# Shaping a helical minibinder against GlcG

The target is the bacterial protein GlcG, possibly a single domain of it.

Target sequence: MDRLTLAQASQIVGVALEAAREHGFKPMAVVVLDEAGHLKAAQREDGASMSRVDIAQGKAWASASMGVSSRALLARAKDNPTFFNALSAMNAGKFIPQTGAVVIRNEAGDVLGAVGASGGTGDEDEMICIAGVTAAGLQHG

Starting binder, 67 residues: SIDDYDLDDPKQLDEAAMALIQEYFSNPGLSPEARAEIKEAVRRLYEKRGGKLTARTLFLARILLKR

Structure prediction before any mutation:
Amino acid sequence: MDRLTLAQASQIVGVALEAAREHGFKPMAVVVLDEAGHLKAAQREDGASMSRVDIAQGKAWASASMGVSSRALLARAKDNPTFFNALSAMNAGKFIPQTGAVVIRNEAGDVLGAVGASGGTGDEDEMICIAGVTAAGLQHG
Amino acid sequence: SIDDYDLDDPKQLDEAAMALIQEYFSNPGLSPEARAEIKEAVRRLYEKRGGKLTARTLFLARILLKR
């Protein structure tokens, strides 16, 4: 069965944080969820505020549940804020349609989960997620 | 295997380097010796042919080489 492993999730988180240090971004939290939205791995750097894990997780959850990046979800949320506010409320605020998460896919395009980050700008958060997924030999998007 | 790539073709050179990087990070079964061999292979490509690698591959090579 083709599922995201802990080893893959750990490498995604590790490389994402190393990428953040290489770029000199602010302290980050990075969260990897599986295809069912369950936590596989998470780390918060020293200095990342207490909310960063929850934000990273909410971005990743939104991406995994909808099968698209949270950048794409942000665009949709701007076009239909009533619907997306309802989604966030329905999920107790754990649905965060903001840039900084991508879907994790195998070569066949199957959703394996999602990775989200919080601490920098949305673009910076997304960049480190992509670096982690790429290094792990997986696809994003 | 890197032997399957035409390293004189810049696209295949980049693919070979990325494949080594991905093996290093994604294969939990690597012995310390295999890990060191992969790291050394990446270092040689970075130092000798880095100008032909894409920015993405160079960036991840730097991440690997700092470990």

The binder rests on the target with helices 1 and 3. From helix 1, Met18, Gln22, Phe25 and Ser26 cover the target's Thr134 to Gly137, with Phe25 also reaching the target's Gln11 and Val15. From helix 3, Arg56 and Leu60 meet the target's Thr134, while Phe59 and Ile63 lie along the target helix running through Glu18 to His23. The binder's Arg62 and Lys66 form salt bridges with the target's Glu22, and its Arg67 forms one with the target's Glu18.

Every structure and binding effect described here is computed, not measured. Each trial mutates the best design so far and is compared with it.

## 1. Q22Y+K66N

With Q22Y+K66N, predicted affinity falls sharply, and the binder cannot be placed reliably. The binder's Gln22 had hydrogen-bonded to the backbone of the target's Thr134, and Lys66 had paired with the target's Glu22. Tyrosine is bulkier than glutamine and asparagine is uncharged, so either mutation could be responsible.

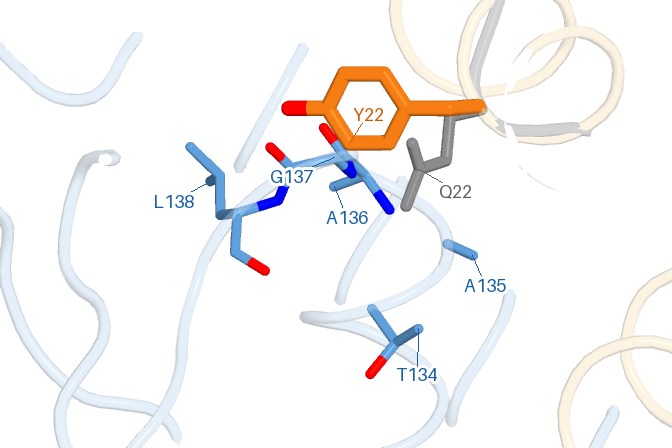
Q22Y overlaid on the earlier pose near target Thr134 to Leu138, with the old side chain gray, the new one orange and target residues blue. The close-ups each come from a single predicted structure, whose polar contacts are dashed; the discussion ignores those that don't recur across predictions.

## 2. S26Y

S26Y is strongly disfavored by the calculation. The binder's small Ser26 sits against the target's Ala136, whereas the tyrosine variant has no dependable pose. There may be too little room for a ring.

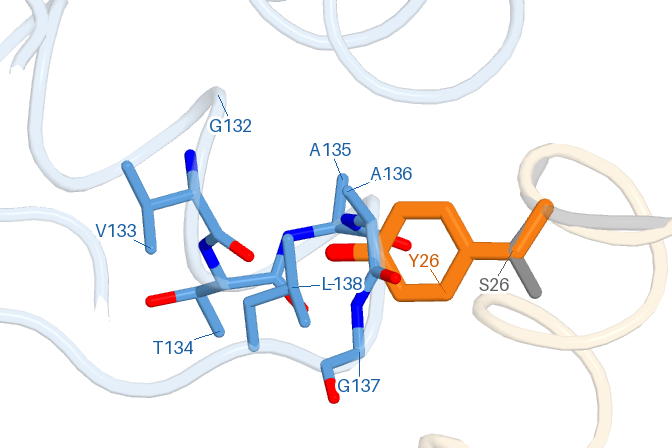
S26Y overlaid on the earlier pose near target Gly132 to Leu138.

## 3. R56V

R56V outperforms the starting design in silico and is carried forward. In helix 3, arginine lay against the target's Thr134; valine instead meets the target's Met127, Ile130 and Ala131, a nonpolar patch that plausibly prefers a hydrocarbon to a charge. The binder also moves. Its Phe59 gains the target's Val15 and Glu18, while its Met18 contact and Gln22 hydrogen bond with the target's Thr134 are lost.

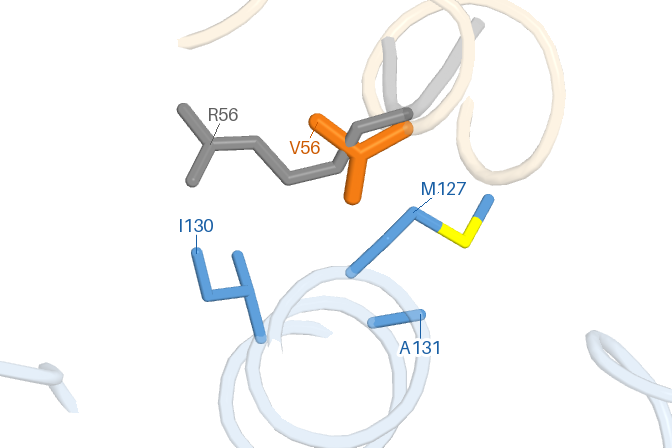
R56V beside target Met127, Ile130 and Ala131, with the old binder overlaid on the new pose.

## 4. L60A

L60A lowers predicted affinity steeply and leaves the binding mode uncertain. The binder's Leu60 covers the target's Ala131 and Thr134, and a lone methyl group probably cannot span that distance.

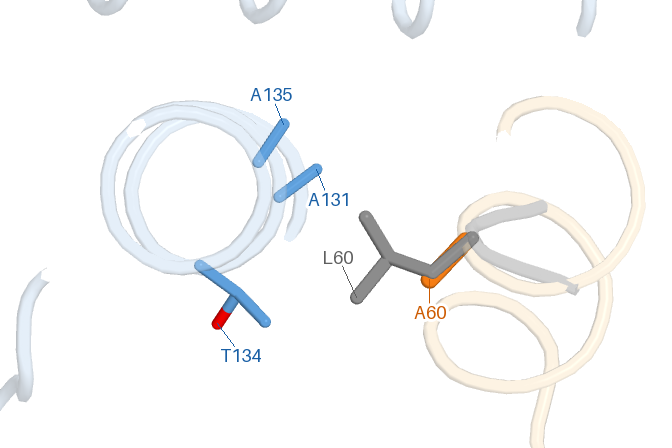
L60A overlaid on the earlier pose near target Ala131, Thr134 and Ala135.

## 5. F25L

F25L is predicted to be very harmful. The binder's Phe25 rests on the target's Ala135, but with leucine no convincing complex emerges. Both side chains are hydrophobic, which suggests that the ring's size or flatness matters.

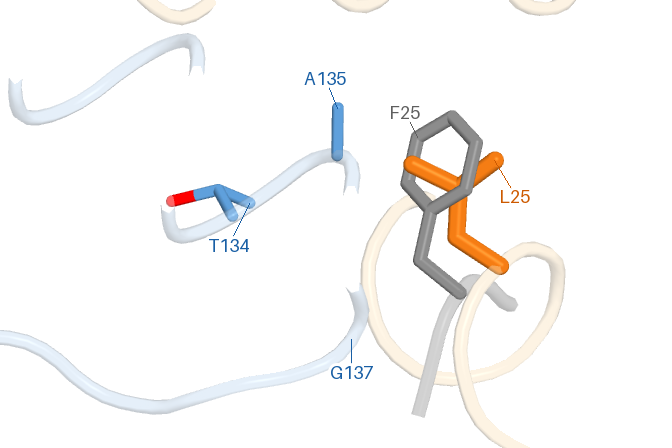
F25L near target Thr134, Ala135 and Gly137.

## 6. R62E

After R62E, predicted affinity decreases greatly and the pose becomes doubtful. The binder's Arg62 formed a salt bridge with the target's Glu22, so reversing its charge likely turns attraction into repulsion.

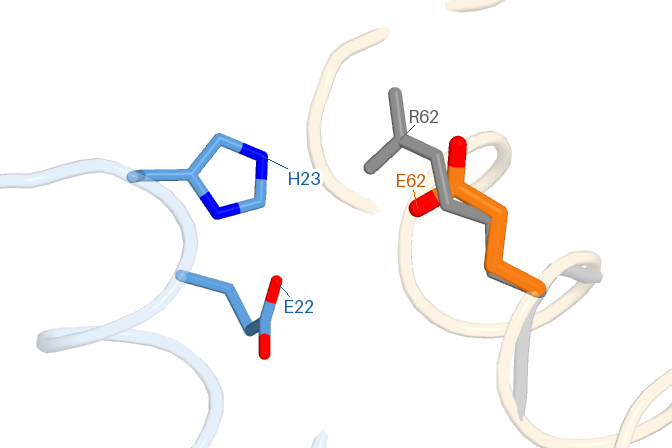
R62E near target Glu22 and His23.

## 7. F59Y

F59Y underperforms in silico. The binder's Phe59 is surrounded by the target's Val15, Glu18, Ala19, Glu22, His23 and Ala131. The tyrosine variant cannot be positioned with confidence, perhaps because the added hydroxyl crowds this site or lacks a hydrogen-bond partner.

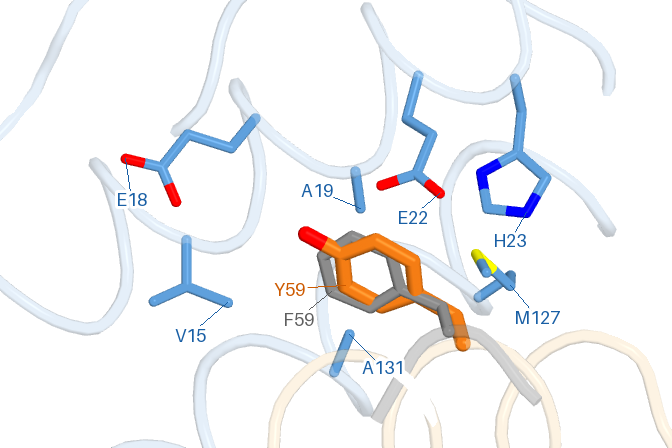
F59Y among target Val15, Glu18, Ala19, Glu22, His23, Met127 and Ala131.

## 8. F25D+A55V

F25D+A55V is heavily disfavored by the calculation, with no trustworthy pose. Aspartate puts a charge where the binder's ring covered the target's Ala135, and valine enlarges an alanine that only grazed the target's His23 and Met127. Trial 5 makes the lost ring a reasonable suspect, but the effects are not separated.

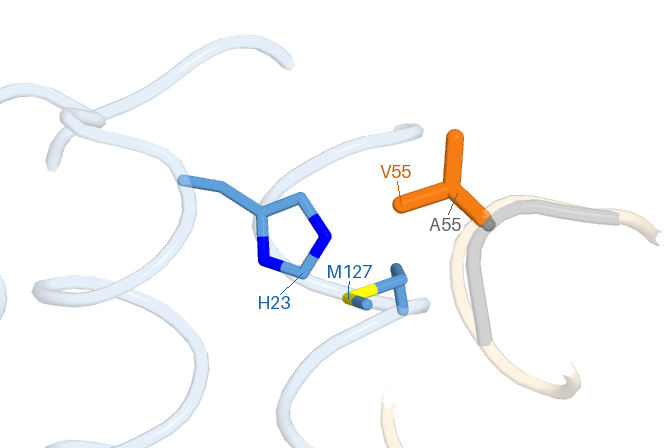
A55V overlaid on the earlier pose near target His23 and Met127.

## 9. F25Y

F25Y is predicted to be harmless but brings no clear gain, so phenylalanine stays. Tyrosine keeps the contact with the target's Ala135, and the binder's Ala55 now settles against the target's Met127. Set beside the leucine and aspartate variants, this points to a preference for an aromatic ring.

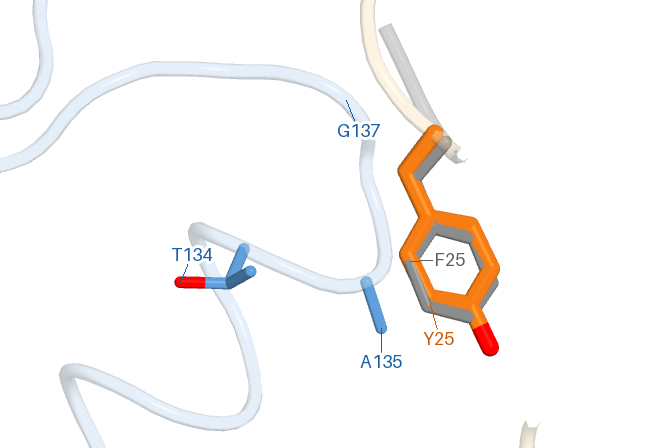
F25Y near target Thr134, Ala135 and Gly137.

## 10. F59L

With F59L, predicted affinity rises markedly, and the mutation joins R56V in the best design so far. Leucine retains the target's Ala19, Glu22 and His23 but gives up Val15, Glu18 and Ala131. As the binder repositions, its Met18 contact and Gln22 hydrogen bond with the target's Thr134 return, while its Val56 leaves the target's Met127 and Ile130. The smaller side chain may let both helices sit well at once, although it touches less of the target itself.

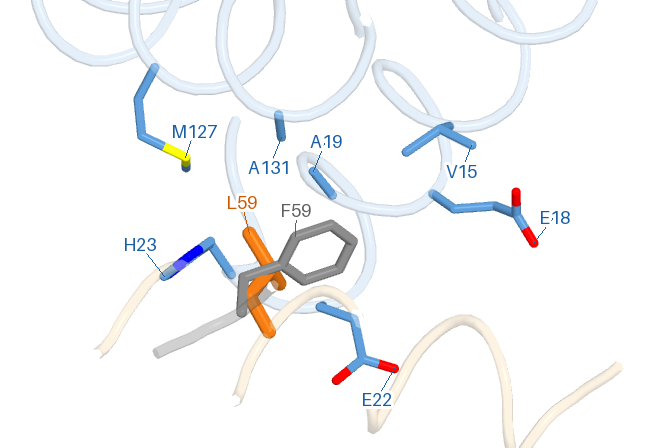
F59L among target Val15, Glu18, Ala19, Glu22, His23, Met127 and Ala131.

## 11. E33A+V56I

E33A+V56I is favored by the calculation, and both mutations are kept. The binder's Val56 no longer had a persistent partner, and the longer isoleucine reaches the target's Ala131. Position 33, in helix 2, makes no lasting contact before or after. The added nonpolar contact is a plausible explanation, though neither mutation is tested alone.

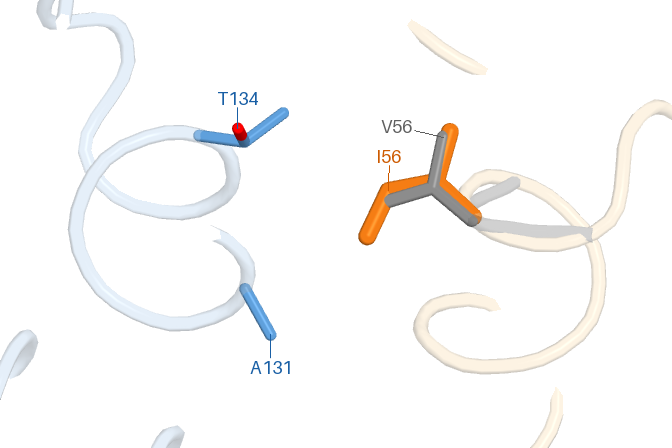
V56I near target Ala131 and Thr134.

## 12. L58R+L65E

L58R+L65E causes a large drop in predicted affinity and an unresolved pose. Neither of these helix 3 leucines consistently touched the target, so contacts do not explain the result. Charges here might disturb the binder's own fold.

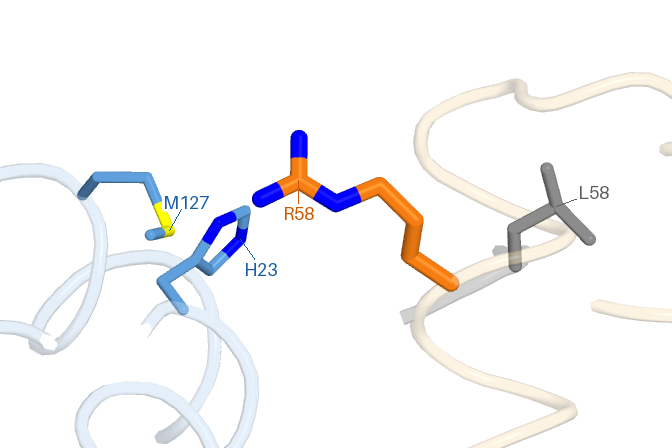
L58R overlaid on the earlier pose near target His23 and Met127.

## 13. I63T+R67L

I63T+R67L underperforms badly in silico, giving no reliable complex. The binder's Ile63 lay against the target's Glu18 and Ala19, and its Arg67 formed a salt bridge with that same glutamate. The pair removes both nonpolar bulk and a complementary charge, and either loss could matter.

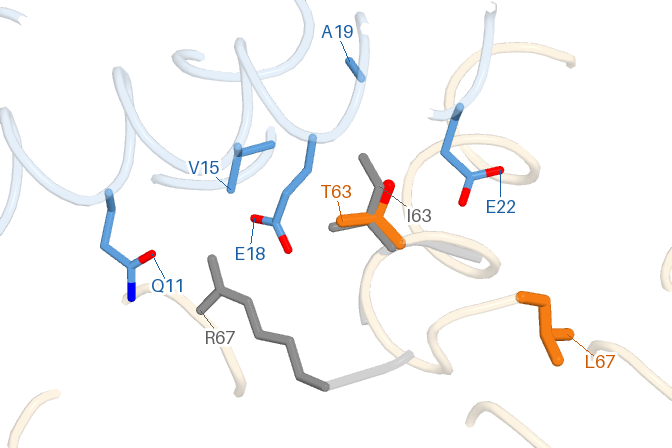
I63T+R67L overlaid on the earlier pose near target Gln11, Val15, Glu18, Ala19 and Glu22.

## 14. M18Q+L60I

Predicted affinity decreases substantially with M18Q+L60I. Yet the binder's Gln18 still meets the target's Thr134, and Ile60 still covers the target's Ala131, Thr134 and Ala135. The binder's Ile56 even gains the target's Ile130, and its Ser26 trades packing for a hydrogen bond to the backbone of the target's Ala136. These contacts do not account for the decline; glutamine's polarity or isoleucine's different branching might.

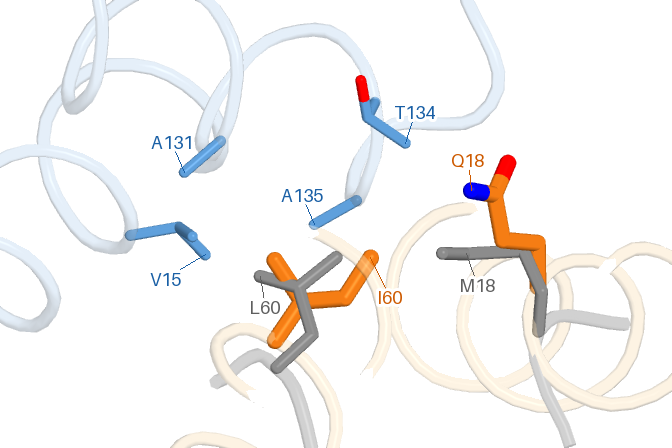
M18Q+L60I near target Val15, Ala131, Thr134 and Ala135.

## 15. I63S

I63S is predicted to be severely harmful, and the binder's placement becomes uncertain. Small, polar serine probably cannot replace isoleucine against the target's Glu18 and Ala19. Position 63 is thus sensitive even with the binder's Arg67 intact.

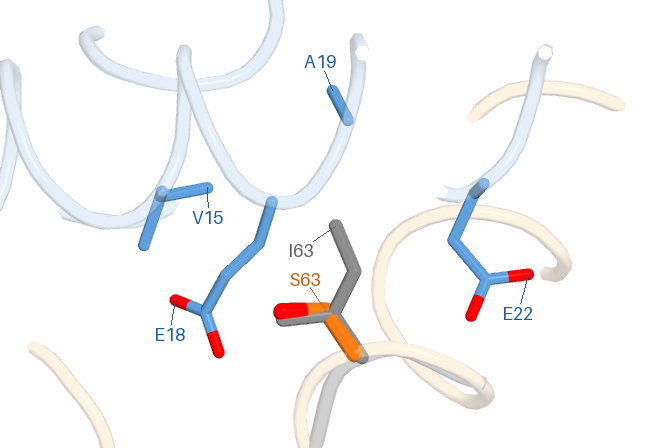
I63S overlaid on the earlier pose near target Val15, Glu18, Ala19 and Glu22.

## 16. I21L+L59Q

For I21L+L59Q, predicted affinity falls a long way and no pose is dependable. The binder's Ile21 only brushed the target's Ala135, whereas Leu59 fitted against the target's Ala19, Glu22 and His23. A polar amide at position 59 seems the likelier cause, but I21L cannot be excluded.

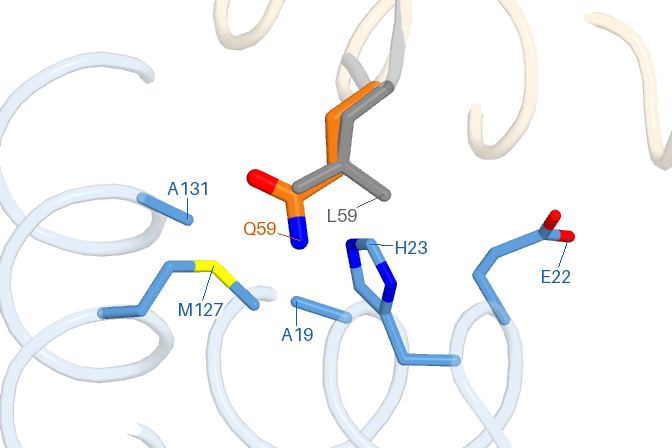
L59Q overlaid on the earlier pose near target Ala19, Glu22, His23, Met127 and Ala131.

## 17. S26T

S26T is disfavored by the calculation. Threonine touches the target's Ala136 just as serine does, so the contacts offer no clear reason. Together with S26Y, the result suggests that this helix 1 position tolerates little extra bulk.

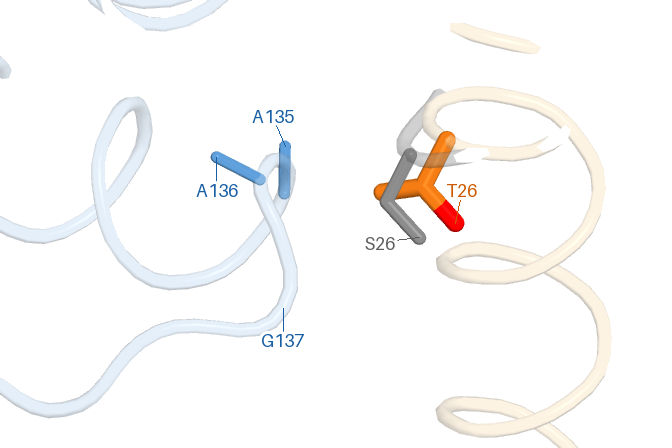
S26T near target Ala135, Ala136 and Gly137.

## 18. L45I

L45I leaves predicted affinity essentially unchanged and is not kept. This helix 2 position has no sustained contact with the target as either residue, consistent with a neutral exchange of similar side chains.

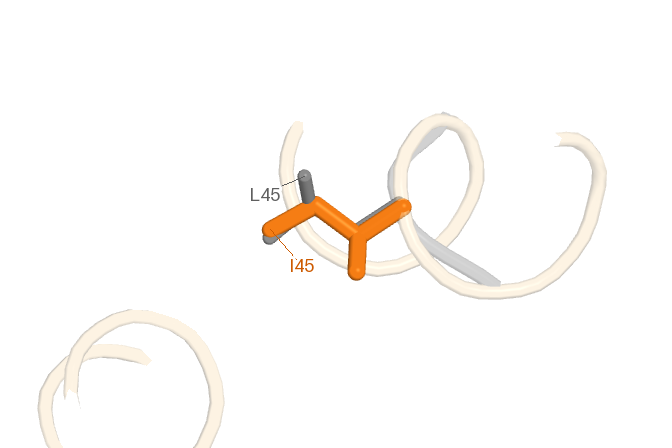
L45I, with no target residue close enough to be drawn.

## 19. I56K+L59F

I56K+L59F is strongly disfavored by the calculation. Lysine loses isoleucine's contact with the target's Ala131 and merely skims Thr134. Phenylalanine meets the same target residues as leucine, Ala19, Glu22 and His23, but the binder's Phe25 loses a backbone hydrogen bond to the target's Gln11. Both mutations run against earlier gains, from trials 3 and 10, so both may contribute.

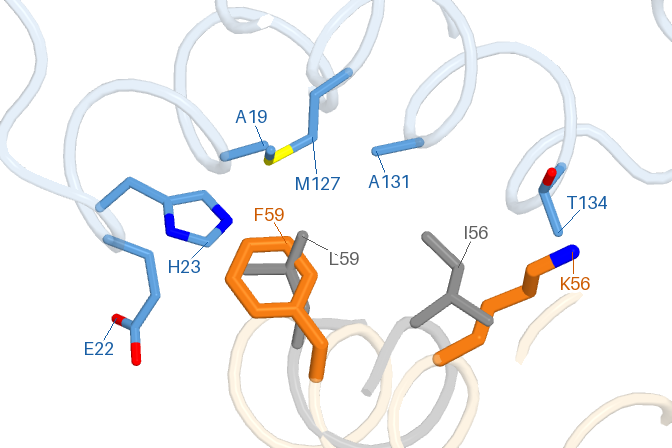
I56K+L59F near target Ala19, Glu22, His23, Met127, Ala131 and Thr134.

## What the target wants

The best design overall comes from trial 11 and differs from the start by E33A+R56I+F59L. Its predicted affinity is far higher, and its interface is modelled with confidence.

Final sequence: SIDDYDLDDPKQLDEAAMALIQEYFSNPGLSPAARAEIKEAVRRLYEKRGGKLTAITLLLARILLKR

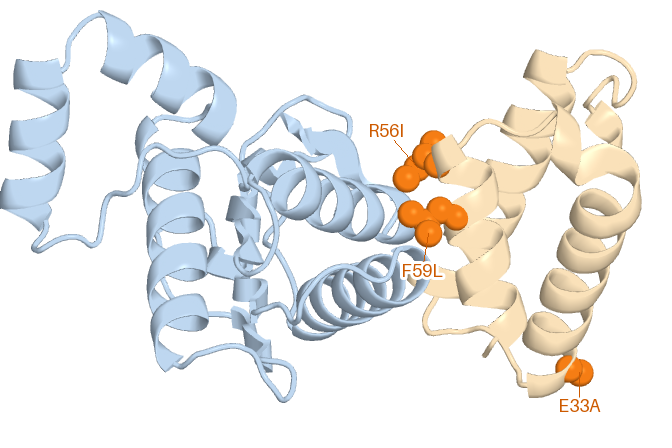
The final complex, with the target pale blue, the binder pale orange and the side chains that differ from the start as orange spheres.

On binder helix 3, the predictions favor aliphatic side chains of the right size: isoleucine at 56 and leucine at 60 against the target's Ala131, leucine at 59 against the target's Ala19, Glu22 and His23, and isoleucine at 63 against the target's Glu18 and Ala19. They also favor keeping positive charges facing the target's Glu22 and Glu18, from binder positions 62, 66 and 67, although only 62 is tested alone.

On helix 1, they favor an aromatic ring at 25 over the target's Ala135 and a small serine at 26 beside the target's Ala136. The binder's Met18 and hydrogen-bonding Gln22 engage the target's Thr134 and appear worth keeping, though each is mutated only as part of a pair.

The calculations argue against a long charged residue at binder position 56, a ring at 59, small side chains at 60 or 63, an acid at 62 and added bulk at 26. Charging both leucines 58 and 65 is also disfavored, even though neither has a lasting contact with the target.